The target was a thermonuclease family protein from Oscillatoriales.

Target sequence: MLRCTFLLSLLFVAACNAERLPTQRMFVQSINSGSAIDMMSQGQVYRVKLCGVDVAAKQDDRARKLLKKLTELADEEDKALVVVTVRSQGSTITAEVFAPTTNRDEEKSLNSELLAAGLARTSKENCPNQEAYQAIEQDAKERRVGLWGGR

Starting minibinder sequence: QRRYRARLLLNILRRVYEAYRRRLERFRRRGGREGDRREERRIKKRFSRILSRILRRIREYRQ

In silico complex, binder last:
């Protein structure tokens, strides 16, 4: 476990067989941008970038507000978010991030919620759920929400 | 832990399912009955593939 966790955190090592992605519980420190959150784990602050999504400058303000809303419950109740690391380099983590809700049987993906609201586009990054993100983006476009609404 | 994994991806699964459902409804409303059965089949196959990958990811998100 320790060796596999170490290898998965630092490098994509074929010898460890990447069946398992590192999962961490981290606390919100601040919303850094419409696609990045500064989060704390064990006294260290990391810049957590949302994998597979791109928030243009025009949508940054609204995207930050959505991230604030989605993380509000956890922040107010001192609860962690779940961070599934795709890649890490130094204190920067690229990840899929999930926030608790008032429904204990459901957590919200920050990555997919930005796309569903039309506040992000999918990027060319090949994240674990990238094909799902592309489908959610296409649906937001067809619903004409956010950046797709003709403003 | 198993409940946690299912709960973790449920929101993504729900979003994909709703995207699929809405797309099929729009496709049918546009009068796609004239031989766009092949395109409807492609949409359904793509959704099935995405769902299968989400279910596999649930197993990979072990705690």
């Amino acid at each position: 476990m320790l060796r596999c966790t170490f290898l998965l955190s630092l490098l994509f090592v074929a010898a460890c067989n990447a069946e398992r992605l590192p999962t961490q519980r981290m606390f919100v420190q601040s919303i850094n941008s419409g696609s990045a959150i500064d989060m704390m784990s064990q006294g260290q602050v990391y810049r957590v970038k949302l994998c597979g999504v791109d928030v243009a400058a025009k949508q940054d303000d609204r995207a930050r507000k959505l991230l604030k809303k989605l993380t509000e419950l956890a922040d107010e109740e001192d609860k962690a978010l779940v961070v599934v690391t795709v890649r890490s380099q130094g204190s920067t983590i690229t990840a899929e991030v999930f926030a608790p809700t008032t429904n204990r049987d459901e957590e919200k993906s920050l990555n997919s919620e930005l796309l569903a609201a039309g506040l992000a586009r999918t990027s060319k990054e090949n994240c674990p759920n990238q094909e799902a993100y592309q489908a959610i983006e296409q649906d937001a476009k067809e619903r004409r929400v956010g950046l797709w609404g003709g403003r | 832990q198993r409940r946690y994994r299912a709960r973790l991806l449920l929101n993504i699964l729900r979003r994909v399912y709703e995207a699929y459902r809405r797309r099929l409804e729009r496709f049918r409303r546009r009068g796609g009955r004239e031989g766009d059965r092949r395109e409807e089949r492609r949409i359904k196959k793509r959704f099935s593939r995405i769902l299968s990958r989400i279910l596999r990811r649930i197993r990979e998100y072990r705690q």

All structures and binding outcomes here are predictions, with no experimental measurements behind them.

## Ile12Gln + Arg23Met

In the starting binder's first helix, Ile12 rested against target Phe98 and Ser109, and Arg23 formed a salt bridge with target Glu142. Ile12Gln + Arg23Met gave a severely compromised predicted affinity. The binder shifted, with Gln12 hydrogen-bonding to target Ser112 and Met23 lying against target Gln138 and Asp139. Losing hydrophobic contact with Phe98 may have been costly, though neither mutation was tested alone.

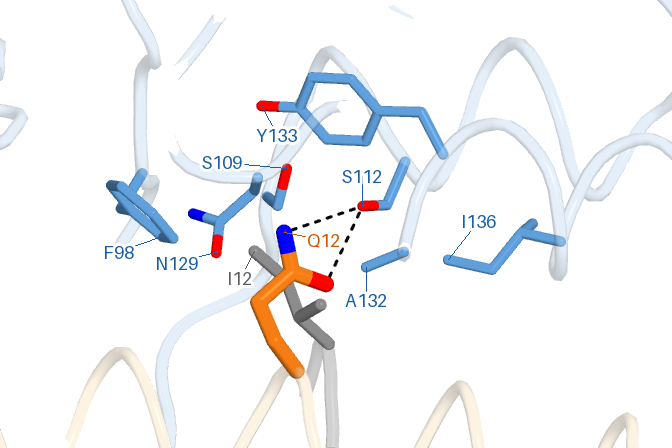
Ile12Gln near target Phe98, Ser109 and Ser112, with the old side chain gray, the new one orange and target residues blue. Each close-up shows one of several predicted models, with close polar atoms joined by dashes; the discussion ignores those that don't recur across predictions.

## Leu9Phe + Arg57Trp

Leu9 grazed target Phe98 and Asn129, while Arg57, in the second helix, leaned on target Pro128. Against the current lead, still the starting design, this mutant's predicted binding was judged equivalent, and it was set aside. Phe9 remained marginal, and Trp57 met target Leu21, perhaps trading one contact for a comparable one.

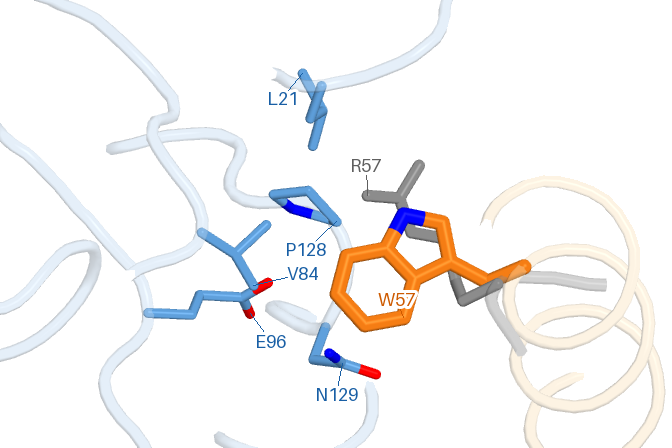
Arg57Trp near target Leu21 and Pro128.

## Val16Ile + Ile50Val

Val16 sat against target Ala132 and Ile136, and Ile50 against target Glu131 and Ala132. Modelled binding after Val16Ile + Ile50Val was sharply reduced. The binder could not be placed reliably, so there were no new contacts to interpret. An extra methyl group at position 16 might have crowded the target helix.

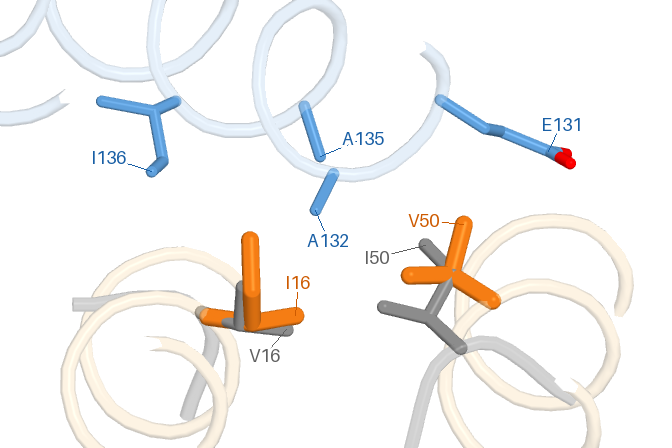
Val16Ile and Ile50Val near target Glu131, Ala132 and Ile136.

## Leu9Ile + Tyr61Phe

Leu9 lay at the interface's fringe, while Tyr61 touched target Val84 and hydrogen-bonded to target Glu96. Together, Leu9Ile + Tyr61Phe impaired predicted binding. Ile9 made no lasting contact, and Phe61 lay against target Leu21. Removing the hydroxyl that bonded to Glu96 plausibly contributed, as could placing a beta-branched residue in the first helix.

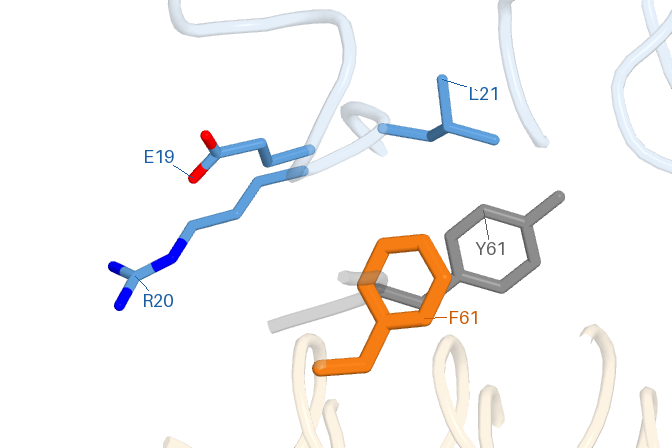
Tyr61Phe near target Glu19, Arg20 and Leu21, with the old binder overlaid on the new pose.

## Ile50Lys + Arg57Ser

Ile50 covered target Glu131 and Ala132, and Arg57 contacted target Pro128. Introducing Ile50Lys + Arg57Ser lowered the expected affinity. Lys50 moved onto target Ala135, and Ser57 only brushed target Pro128 and Asn129, suggesting that the second helix had lost useful packing.

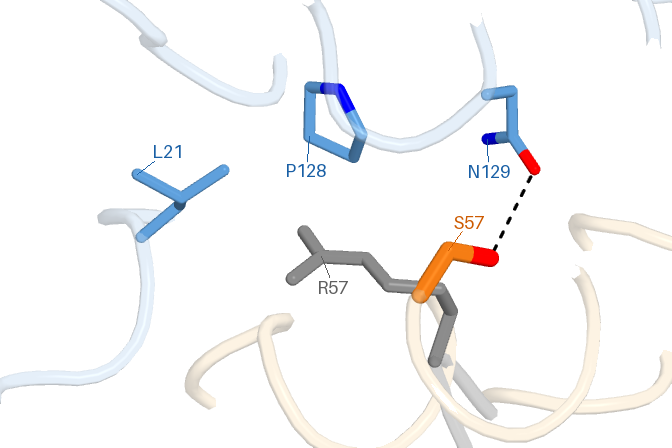
Arg57Ser near target Pro128 and Asn129.

## Tyr4Arg + Arg15Tyr

Tyr4 skimmed target Arg25 and Val82. Arg15 paired with target Glu113 and touched Ala116 and Ile136, but lay near the target's positive Lys108 and Arg143. The mutant's predicted binding was judged better, and it became the current lead.

In a shifted pose, Tyr15 nestled against target Ser109, Ser112, Glu113 and Ile136, hydrogen-bonding to Glu113 and the Ser109 backbone. Arg4 leaned on target Val82, despite the like charge of nearby Arg25. Tyrosine probably suited its site by supplying a broad ring and a polar tip without charge repulsion, although the gain belonged to the pair.

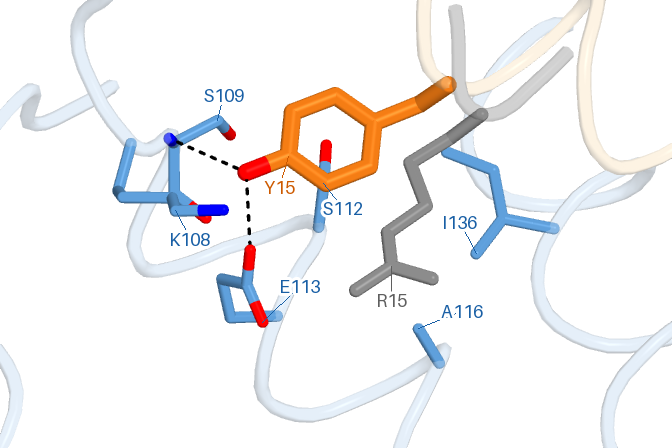
Arg15Tyr among target Ser109, Ser112, Glu113 and Ile136.

## Leu9Met + Arg26Lys

In the new lead, Leu9 just reached target Asn129, and Arg26 formed salt bridges with target Asp139 and Glu142. Computed binding after Leu9Met + Arg26Lys was greatly reduced. Met9 stayed peripheral, while Lys26 held no stable contact. Charge alone seemed insufficient: arginine's longer reach and forked tip may have been needed to engage these carboxylates.

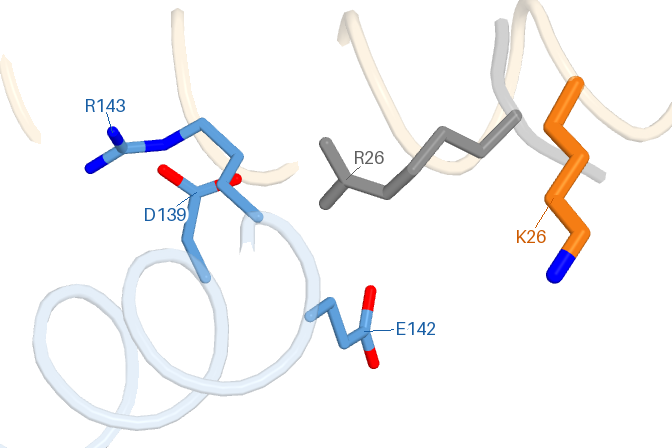
Arg26Lys near target Asp139, Glu142 and Arg143.

## Leu9Thr + Arg23Asn

Leu9 hardly met the target, whereas Arg23 lay against target Glu142 in a salt bridge. Leu9Thr + Arg23Asn weakened predicted binding. Thr9 had no persistent partner, and Asn23 hydrogen-bonded to Glu142. The lost charge pairing could have mattered, but so could the lower helix propensity of both new residues.

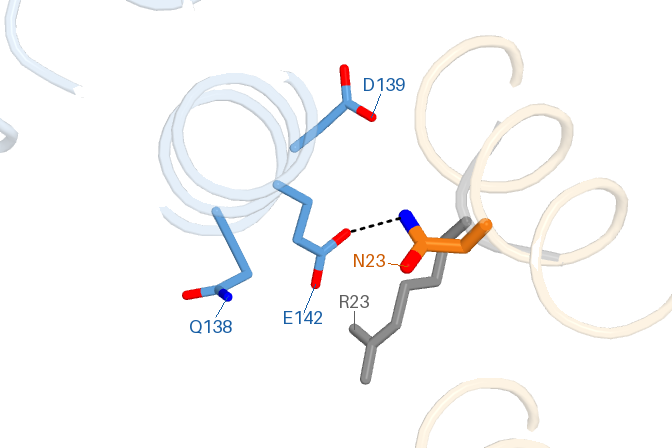
Arg23Asn near target Gln138, Asp139 and Glu142.

## Arg22Ser + Arg46Tyr

Arg22 paired with target Asp139 but also pressed against the target's like-charged Arg143. Arg46 had no regular contact. Arg22Ser + Arg46Tyr gave an improved predicted affinity, and both mutations joined the current lead.

Ser22 hydrogen-bonded to Asp139, and Tyr46 settled against target Ala135. Relief of repulsion, added packing or both could explain the gain.

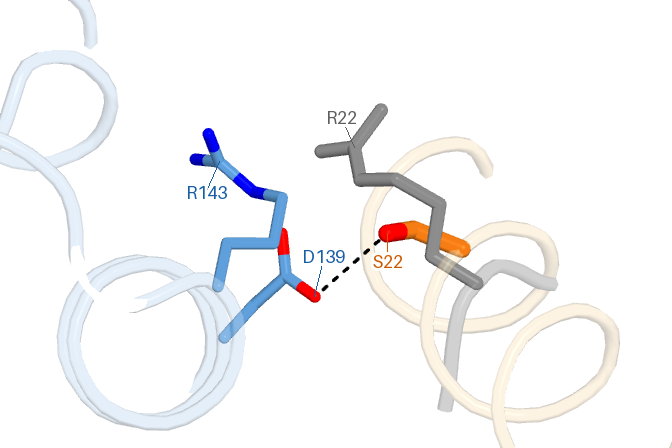
Arg22Ser near target Asp139 and Arg143.

## Glu34Arg + Phe47Tyr

Glu34, in the binder's loop, did not engage the target, and Phe47 grazed target Ala135. Compared with the current lead, the mutant's modelled binding was judged similar, so the lead stood. Arg34 remained unengaged, while Tyr47 lay against Ala135 and hydrogen-bonded to its backbone. Binder Arg23 and Arg26 lost their salt bridges to target Glu142, possibly offsetting that bond.

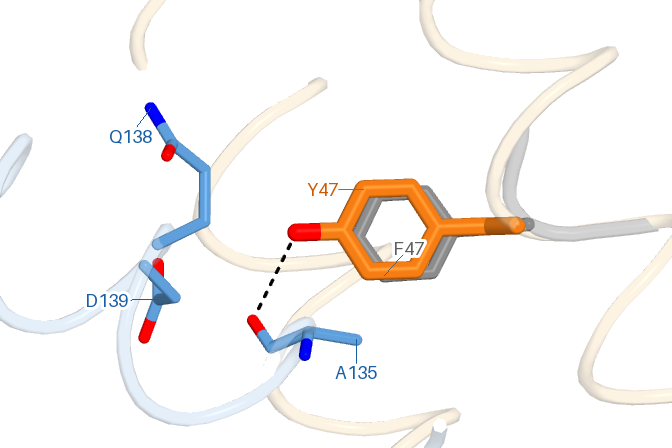
Phe47Tyr near target Ala135, Gln138 and Asp139.

## Phe47Tyr + Arg49Lys

Phe47 and Arg49 made only glancing contact with target Ala135 and Glu131, respectively. Predicted binding after Phe47Tyr + Arg49Lys was essentially unchanged, and neither was kept. Lys49 stayed marginal, and Tyr47 again bonded to the Ala135 backbone. No salt bridges were lost this time, suggesting that the new bond was worth little.

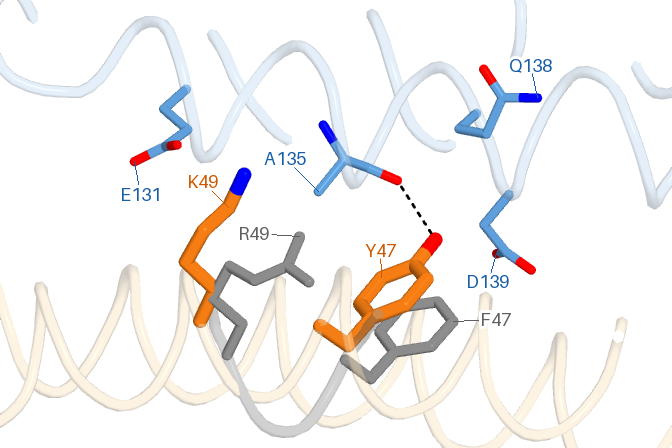
Phe47Tyr and Arg49Lys near target Glu131 and Ala135.

## Arg38Glu + Arg53Asp

Arg38 had no consistent target partner, while Arg53 formed a salt bridge with target Glu131. Reversing both charges had no appreciable effect on computed binding, and the lead was retained. Glu38 stayed free, and Asp53 sat near the like-charged Glu131. The contacts did not explain this tolerance.

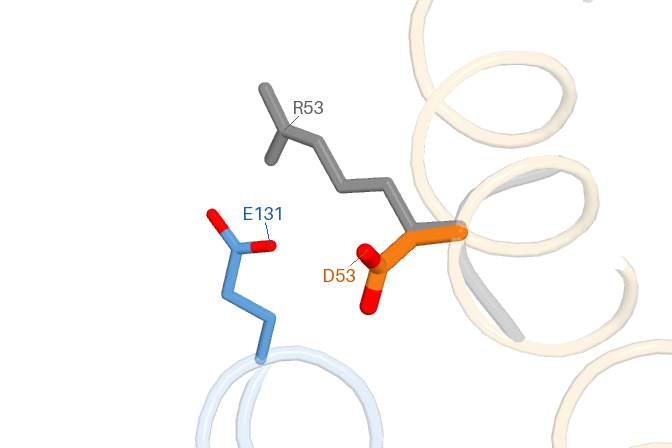
Arg53Asp beside target Glu131.

## Arg5Gln + Phe47Tyr

Arg5 hydrogen-bonded to the backbone of target Leu21 and touched target Thr23, while Phe47 skimmed target Ala135. With Arg5Gln + Phe47Tyr, predicted affinity was conserved, leaving the lead in place. Gln5 bonded to Thr23, Tyr47 bonded to the Ala135 backbone, and binder Leu8 reached target Val82. The salt bridges to target Glu142 disappeared, so gains and losses may have balanced.

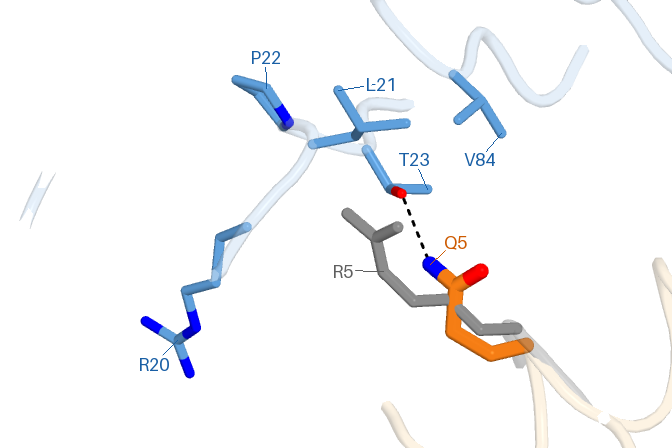
Arg5Gln near target Leu21, Pro22 and Thr23.

## Arg5Gln + Ile43Leu

Arg5 held target Leu21 and Thr23, whereas Ile43 lacked a steady partner. This mutant's predicted binding was judged level with the current lead's, and it was not adopted. Gln5 only brushed those residues and Leu43 stayed unengaged, while binder Arg23 and Phe47 gained packing against target Asp139 and Ala135. Arg5's hydrogen bond appeared dispensable.

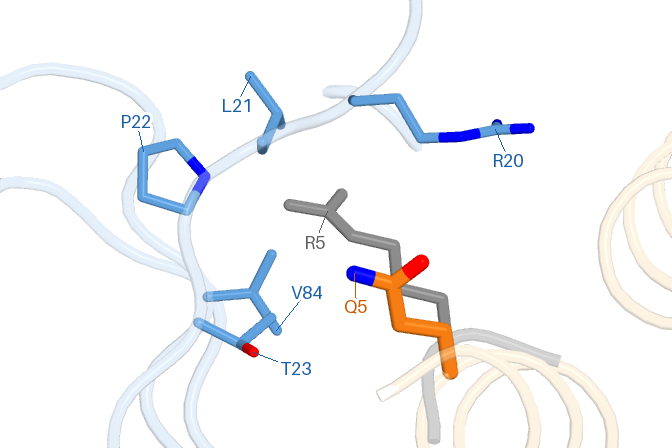
Arg5Gln beside target Arg20, Leu21 and Thr23.

## Ala19Gln + Arg57Asn

Ala19 sat against target Asp139, and Arg57 hydrogen-bonded to target Asn129 and the backbone of target Pro128. Modelled binding after Ala19Gln + Arg57Asn fell steeply, and no dependable pose emerged. Glutamine may have been too bulky for alanine's space, or asparagine too short to reach arginine's partners.

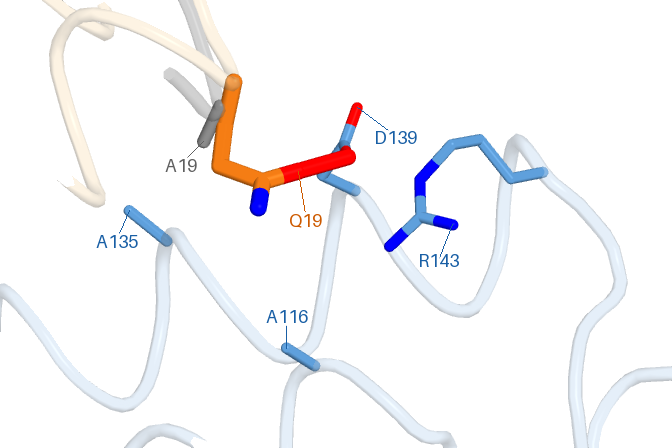
Ala19Gln near target Ala135, Asp139 and Arg143.

## Arg5Gln + Ile50Val

Arg5 contacted target Leu21 and Thr23, and Ile50 rested on target Glu131. Arg5Gln + Ile50Val had little effect on expected binding, so the lead stayed. Gln5 bonded to Thr23, Val50 kept the Glu131 contact, and binder Arg30 replaced Arg23 in pairing with target Glu142. Tolerance of Val50 pointed toward position 16 as the cause of the drop with Val16Ile + Ile50Val, although the lead had since changed.

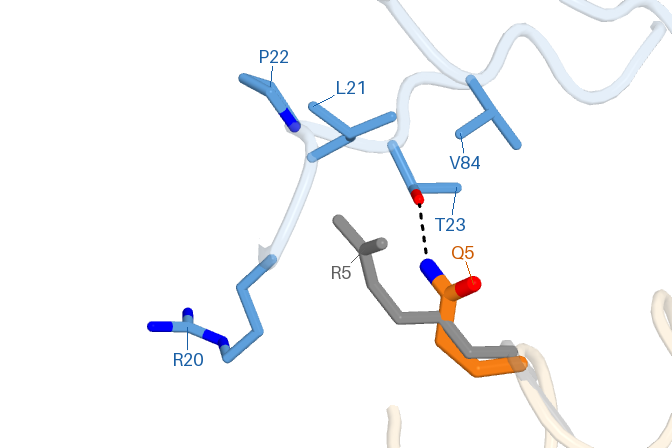
Arg5Gln near target Leu21 and Thr23.

## What the predictions favored

The best design carried Tyr4Arg + Arg15Tyr + Arg22Ser + Arg46Tyr and was predicted to bind far better than the start, with a confidently modelled interface.

Final sequence: QRRRRARLLLNILRYVYEAYRSRLERFRRRGGREGDRREERRIKKYFSRILSRILRRIREYRQ

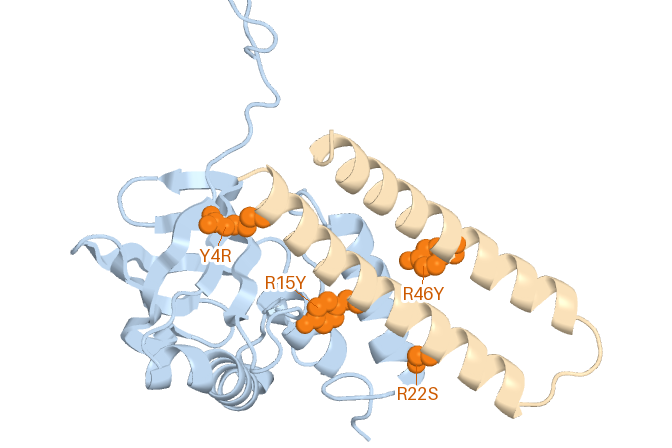
The final complex, with the target pale blue, the binder pale orange and the mutated side chains as orange spheres.

The binder's first helix carried most of the interface. Because mutations came in pairs, individual preferences remained inferences. The predictions favored hydrophobic residues at 8 and 12 against target Phe98, with Arg7 and Asn11 engaging target Glu107. They also favored tyrosine at 15, compact residues at 16 and 19, serine at 22, and arginines at 23 and 26 facing the target's acidic Asp139 and Glu142 patch. On the second helix, they favored tyrosine at 46, an aliphatic residue at 50 and a large side chain at 57.

They argued against a polar residue at 12, extra bulk at 16 or 19, lysine at 26, short side chains at 57, and positive charge at 15 or 22, close to target Arg143.